# Changes to a minibinder against a Eubacteriales helix-turn-helix domain

The target was a helix-turn-helix domain from Eubacteriales.

Target sequence: MVANRAYKFRIYPNDEQKILFAKTFGCVRMVYNHWLDRKIRQYEENKTNVTYTICAKEMAAMKKTEEYGFLKEIDSIALQQSLRHLDTAFQNFFKQPKTGFPRFKSKKRNKNSYSTLCINENITLSNGYLRLPKIGQIRLKQHRSVPDEYRLKSVTVSQTPSGKYYASILFEYEDQV

Starting binder sequence: DEEEDNEKFNRLVKELLKNYGNVKKYKKTLKELTRFVESLPPERREEFKEDLKYWERRYKRLKKKEEEEEEEEQ

A model of the two together, with the target as the first chain:
Amino acid sequence: MVANRAYKFRIYPNDEQKILFAKTFGCVRMVYNHWLDRKIRQYEENKTNVTYTICAKEMAAMKKTEEYGFLKEIDSIALQQSLRHLDTAFQNFFKQPKTGFPRFKSKKRNKNSYSTLCINENITLSNGYLRLPKIGQIRLKQHRSVPDEYRLKSVTVSQTPSGKYYASILFEYEDQV
Amino acid sequence: DEEEDNEKFNRLVKELLKNYGNVKKYKKTLKELTRFVESLPPERREEFKEDLKYWERRYKRLKKKEEEEEEEEQ
């Protein structure tokens, strides 16, 4: 049986990495909000959803423009995950009577955070360092060991109001019933 | 509590979405949403402020579109 476990570690980015984290937090928030508005406009006019695939295609086109070319600096999987989270929230709202409507994100109301996926070993945890796409190697305080057989699946990076950075790392492993 | 406030906000947003194309009903629901947000403690009000601004802009756009359609029909 396959099981999941998350470990939360404090990370210590350098100044250049902090700048890129700030850009990433802002970009995933902007992407979420941009396509939430797009989905609302589509639903109001046509009573249909704009699918994840269409949103991702529109985002790829947006990255090619001069105005939004800065999105190419950002972990593309993180931007895609923002669209995935939005698509799930939007579908759940219409499918499940008690599910709330997705809300627009703001820096004041929402924690600085983003999620990304380990695909083709693009994320590694080794020797007290976490390697993330675009960010690079980040020193991390590992207060707990992670068994070698655990496979890294995803990382959620967050920043506290006090300015501390954390990585919540999701692992997959074989669980004996 | 926060969960009850979120549920009421969401119900009113559902009503706004349902009333698209009926500017009069949309306006009525938006007034109800505004009154709800204004009834909250100040810190809670700030949490909904940007959401409320968004739906106000949607109303203005719907109202303008209806006025333009009426002018074209003349």

None of these binders was made or assayed, and all structures and outcomes are computed predictions.

## Round 1: Y54T

Binder Y54, in helix 3, hydrogen-bonded to target D37 and lay against D37, I40 and F104. Y54T looked neutral for predicted binding, so the starting design remained the parent, the best design so far.

T54 reached only F104, and the binder shifted. Its helix 1 lost contacts with target G100, F101 and K47 but gained others with F93 and K98, which may have offset the missing ring.

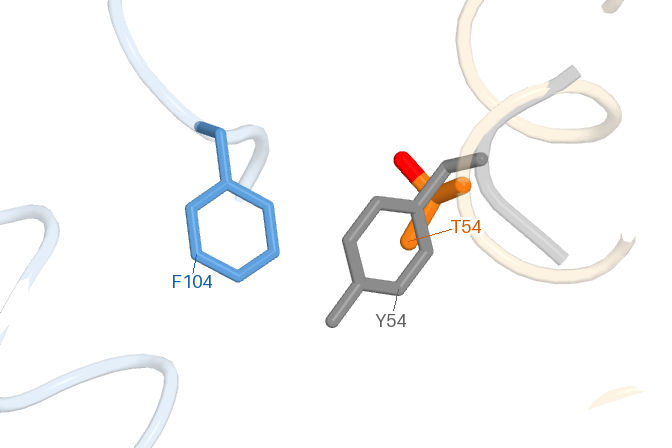
Y54T near target F104, with the old binder overlaid on the new pose, the old side chain gray, the new one orange and target residues blue. These views use one predicted model apiece and draw its polar contacts as dashes; the text goes by what most predictions agree on, which may be fewer bonds.

## Round 2: V13F and E47D

Binder V13, in helix 1, touched target F101. Binder E47, in helix 3, made a backbone hydrogen bond to target R103 and touched R109. Predicted binding by the variant trailed that of the parent, which was retained.

No reliable pose emerged. Phenylalanine may have crowded F101, or the shorter aspartate may have fitted poorly, but the effects could not be separated.

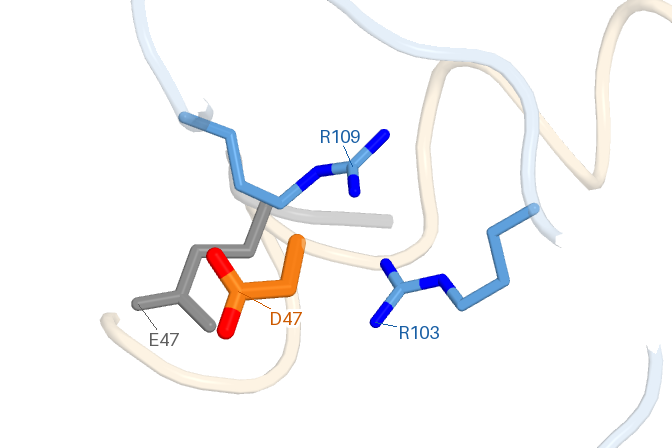
E47D with target R103 and R109.

## Round 3: K18N

Binder K18, in helix 1, had no stable target contact. Against the parent, K18N was predicted to bind better and was carried forward.

N18 only grazed target Y43 and K47. Binder Y26 gained a hydrogen bond to target E44, while binder L17 lost contact with target F93. Removing a positive charge near target K47 may have helped the binder settle.

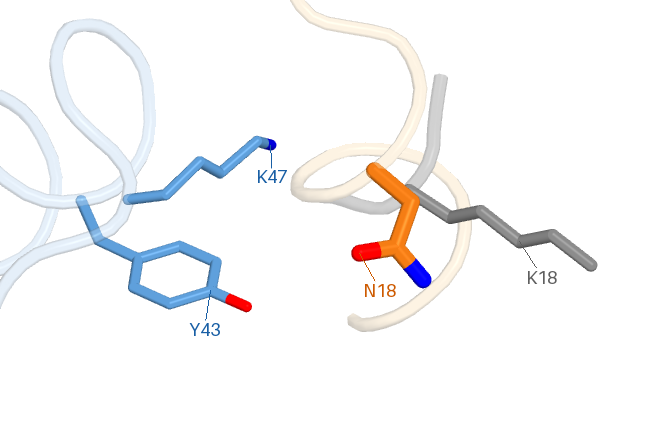
K18N with target Y43 and K47.

## Round 4: Y20Q and D51Y

Binder Y20, in the loop after helix 1, rested on target E44 and E45, and binder D51, in helix 3, formed a salt bridge with target R103. With Y20Q and D51Y, interaction was predicted to be disfavored, and the parent stood.

Q20 touched only E44. Y51 traded the salt bridge for packing against target F101 and R103 and a hydrogen bond to the F101 backbone. Binder N10 lost its own bond to that backbone and L17 its bond to target K47, suggesting that the bulky tyrosine displaced helix 1, although Q20 may have contributed.

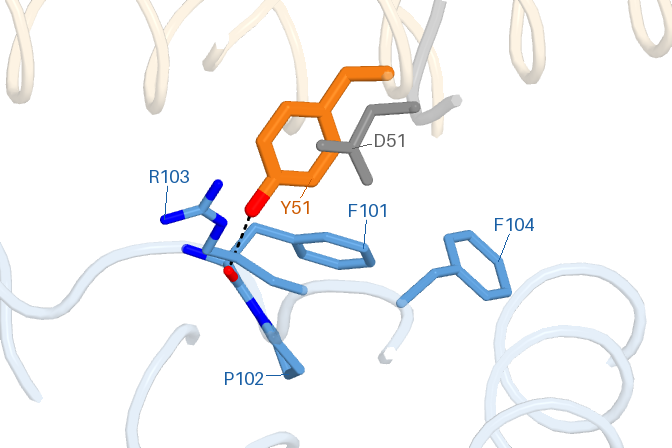
D51Y with target F101, P102, R103 and F104.

## Round 5: D51Y and Y54E

Binder D51 paired with target R103, and binder Y54 contacted target D37, I40 and F104. In the predictions, this double mutant looked like a large step backward and was dropped.

It could not be placed with confidence. Since threonine had been tolerated at 54, a negative charge near target D37 was a plausible liability, alongside the added bulk at 51.

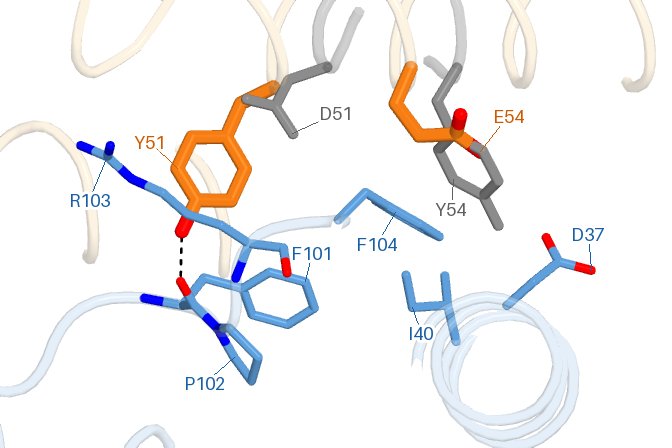
D51Y and Y54E with target D37, I40 and F101 through F104.

## Round 6: N18W and W55N

Binder N18 brushed target Y43 and K47, while binder W55, in helix 3, lay against target I40 and F101. Modelled binding fell far behind that of the parent, and neither change was kept.

The complex had no dependable geometry. Asparagine probably could not cover the hydrophobic surface as W55 had, though tryptophan at 18 may also have been too large.

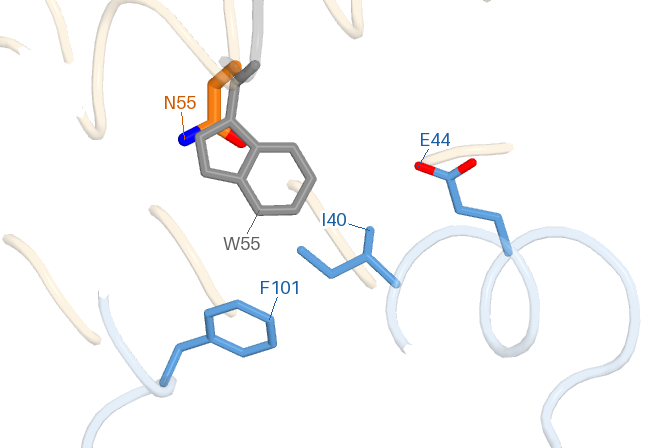
W55N with target I40, E44 and F101.

## Round 7: L17Q and R58S

Binder L17, in helix 1, contacted target Y43, F94 and F101 and made a backbone hydrogen bond to K47. Binder R58, in helix 3, formed a salt bridge with target E44 and lay against R41 despite their like charges. Relative to the parent, predicted binding was far worse, and the pair was discarded.

No convincing arrangement was found. The variant removed both a nonpolar anchor and a charge pair, and either loss could have mattered.

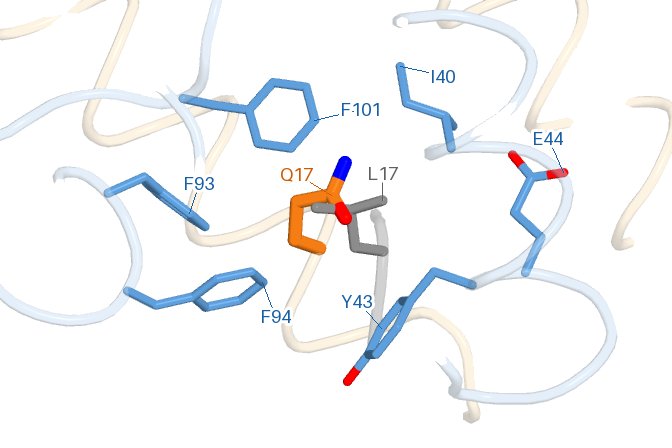
L17Q with target I40, Y43, E44, F93, F94 and F101.

## Round 8: K14R

Binder K14, in helix 1, leaned on target F93. Under K14R, the computed interaction was essentially unaffected, and the parent was kept.

R14 preserved that contact and added hydrogen bonds to the backbones of target F93 and P97. These may merely have replaced bonds to water.

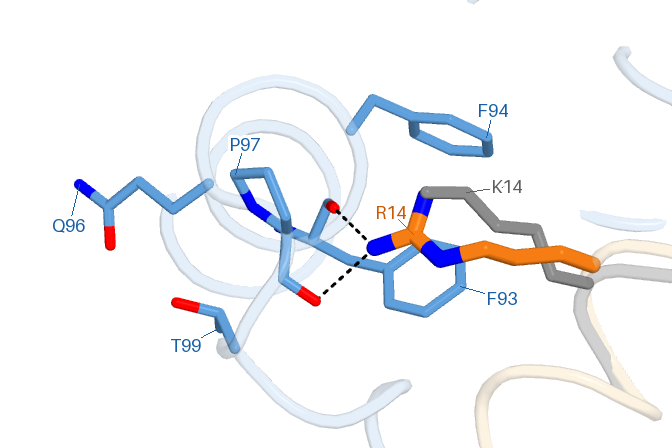
K14R with target F93, F94, Q96, P97 and T99.

## Round 9: D51S and R61E

In binder helix 3, D51 paired with target R103, whereas R61 had no persistent partner. The double mutant looked like an improvement in predicted binding and became the parent.

S51 hydrogen-bonded to the backbone of target F104, and E61 formed a salt bridge with target R41. Binder E47 exchanged its backbone bond to R103 for a salt bridge, binder E50 reached F104, and binder R44 came near the like-charged R103. The charge reversal plausibly suited R41, and serine the nearby backbone, but neither was tested alone.

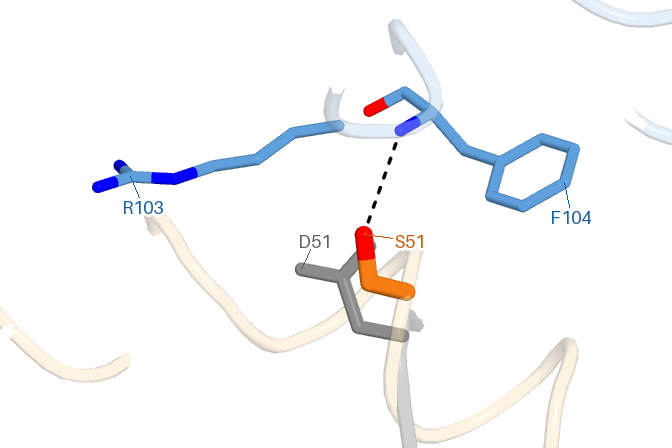
D51S with target R103 and F104.

## Round 10: N10F and E50V

Binder N10, in helix 1, touched target F93 and G100 and hydrogen-bonded to the T99 and F101 backbones. Binder E50, in helix 3, touched target F104 and S106. Predicted binding resembled that of the parent, which stayed in place.

F10 gave up the hydrogen bonds and lay against F93, P97 and G100, while V50 retained only F104. Added nonpolar contact may have balanced the polar losses.

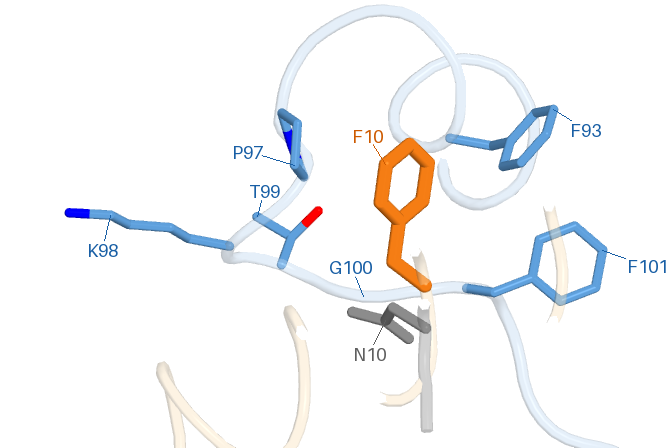
N10F with target F93 and P97 through F101.

## Round 11: L17Q and N18H

In this parent, binder L17 touched target Y43 and made a backbone hydrogen bond to K47, and binder N18 lightly contacted both. Compared with the parent, the variant was predicted to bind far worse and was set aside.

Q17 touched target E44 instead, H18 had no lasting contact, and binder Y26 lost its bond to E44. A polar amide probably suited the aromatic surface less well than leucine, although H18 could have shared responsibility.

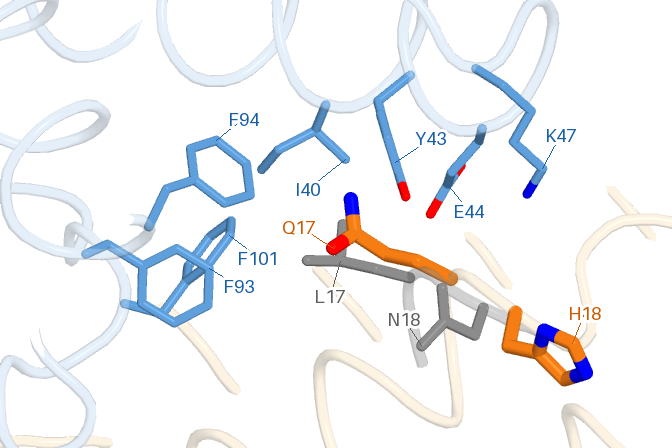
L17Q and N18H with target I40, Y43, E44, K47, F93, F94 and F101.

## Round 12: Y26W and E61H

Binder Y26, in helix 2, hydrogen-bonded to target E44, and binder E61 paired with target R41. With Y26W and E61H, the modelled interaction was strongly disfavored, so the parent remained.

The binding mode was unresolved. Tryptophan lacks the tyrosine hydroxyl and histidine the negative charge, so both polar links may have been lost.

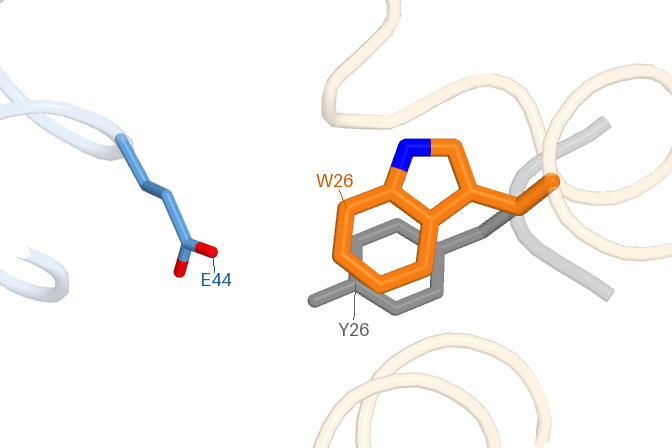
Y26W with target E44.

## Round 13: F48L and R58I

In binder helix 3, F48 lay against target R103, while R58 touched target R41 and paired with E44. This mutant looked like a major setback for predicted binding and was not adopted.

No trustworthy pose was obtained. Isoleucine, like serine earlier, could not form the E44 salt bridge, but losing the aromatic face beside R103 was another possible cause.

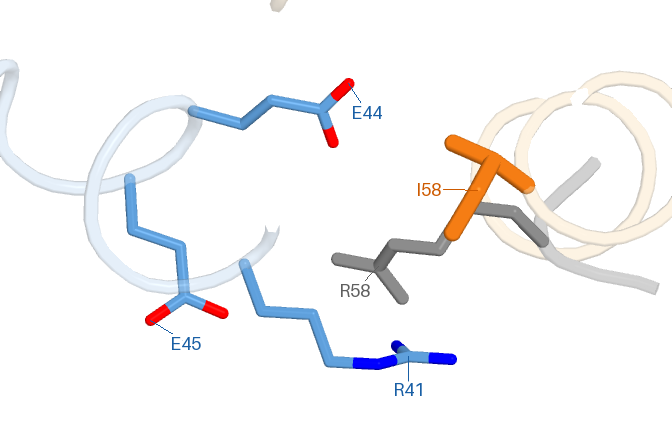
R58I with target R41, E44 and E45.

## Round 14: Y20A and K49A

Binder Y20 now touched only target E44, and binder K49, in helix 3, made no regular contact. Predicted binding surpassed that of the parent, and both changes were carried forward.

A20 still touched E44, A49 remained off the interface, and binder E47 lost contact with target R109. The contacts did not explain the gain.

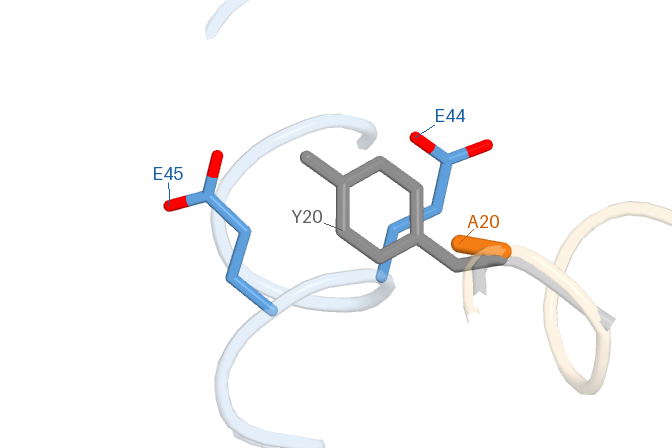
Y20A with target E44 and E45.

## Round 15: N10D and G21K

Binder N10 touched target F93 and G100 and bonded to the T99 and F101 backbones. Binder G21, in the loop, had no steady partner. Set against the parent, the variant had better computed binding and replaced it.

D10 kept only the G100 contact and the F101 bond, while K21 hydrogen-bonded to the backbone of target E45. Lysine may have suited this acidic patch, and aspartate the lysine-containing target loop, but their contributions were not isolated.

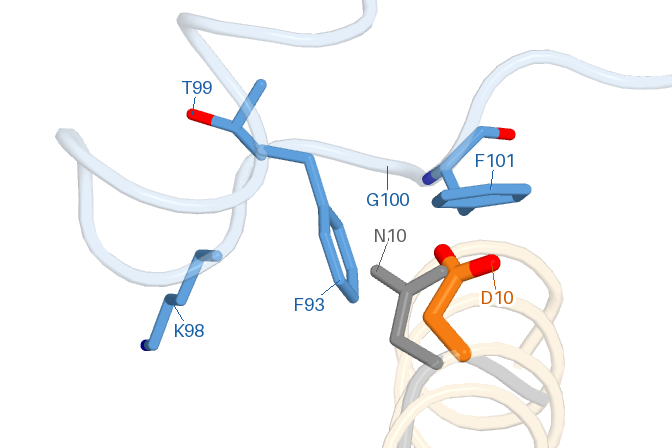
N10D with target F93 and K98 through F101.

## Round 16: L17Q and N18Q

Binder L17 now nestled among target I40, Y43, F94 and F101, with binder N18 skimming Y43 and K47. Under L17Q and N18Q, interaction was predicted to be heavily disfavored, and the parent was retained.

Q17 reached only F101, and Q18 had no stable contact. Binder K14, K21 and Y26 lost their links to target F93, E45 and E44, respectively. L17Q had now accompanied large predicted losses with different partner changes, which implicated the loss of leucine without isolating it.

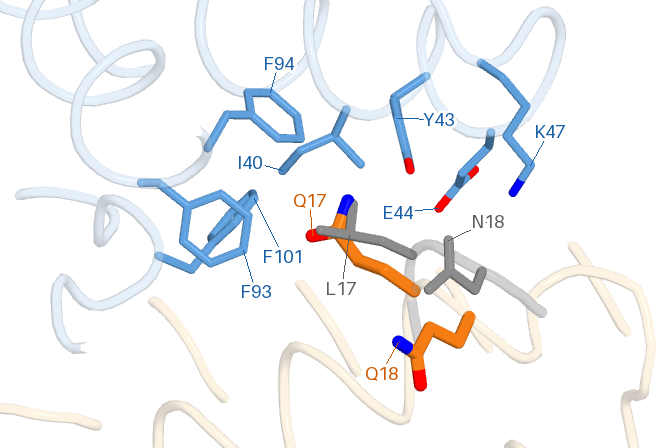
L17Q and N18Q with target I40, Y43, E44, K47, F93, F94 and F101.

## Round 17: D10N and A20S

Binder D10 touched target G100 and bonded to the F101 backbone, and binder A20 touched target E44. The mutant looked like a step backward in modelled binding and was dropped.

N10 recovered its contacts with target F93 and T99, S20 bonded to the E44 backbone, and binder L17 regained its bond to target K47. However, binder K21 lost its bond to target E45. That loss, or the missing charge at 10, may have outweighed the additions.

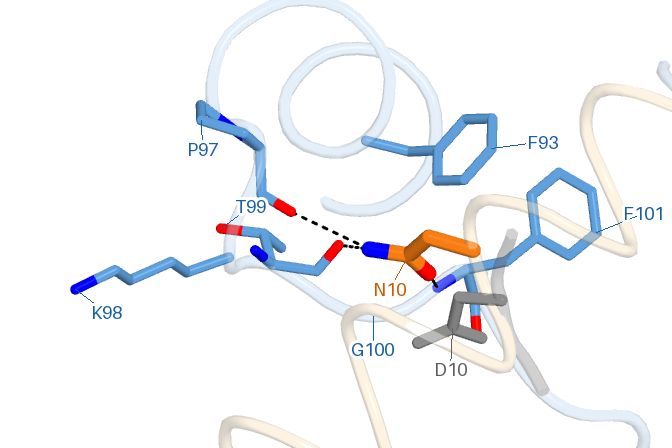
D10N with target F93 and P97 through F101.

## Round 18: N6D

Binder N6, in helix 1, hydrogen-bonded to target R103. Predicted binding by N6D was comparable to that of the parent, which was kept.

D6 formed a salt bridge with R103, perhaps adding little because binder E47 already offered a negative charge nearby.

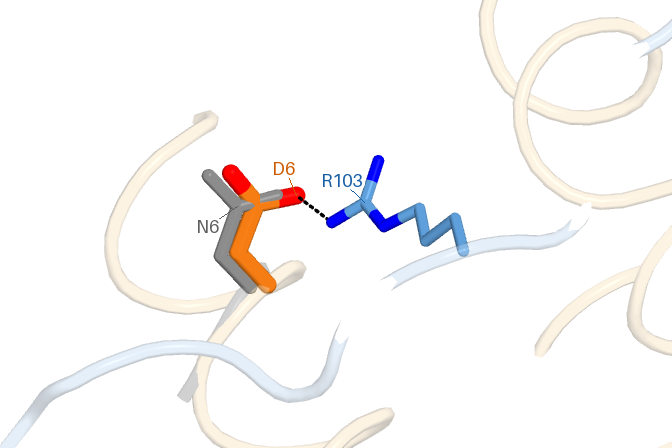
N6D with target R103.

## Final design

The best design came from round 15 and carried N10D, K18N, Y20A, G21K, K49A, D51S and R61E. It was predicted to bind far better than the starting design, with a confidently modelled interface.

Final binder sequence: DEEEDNEKFDRLVKELLNNAKNVKKYKKTLKELTRFVESLPPERREEFAESLKYWERRYKELKKKEEEEEEEEQ

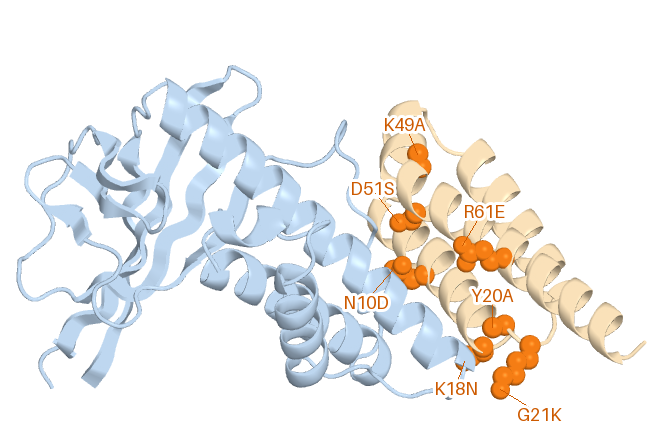
The final complex, with the target pale blue, the binder pale orange and side chains that differ from the start as orange spheres.

## What the target wants from a binder

The predictions favored hydrophobic cover for target I40, Y43, F93, F94 and F101, centered on binder L17 and supported by V13, K14 and W55. Around it, they favored complementary polar groups: binder R58 and Y26 for target E44, E61 for target R41, and K21 for the E45 backbone. Along the target loop, short polar residues at binder 10 and 51 bonded to the F101 and F104 backbones, while binder F48 lay against R103. Asparagine suited binder position 18, and the best design had alanine at 20.

The predictions argued against polar replacements at binder 17 and 55, added bulk at 13, 18 and 51, glutamate at 54, and removal of the partners for target E44 and R41. These inferences came from paired changes and so remain tentative. Extra polar contacts at binder 6 or 14 brought no predicted gain.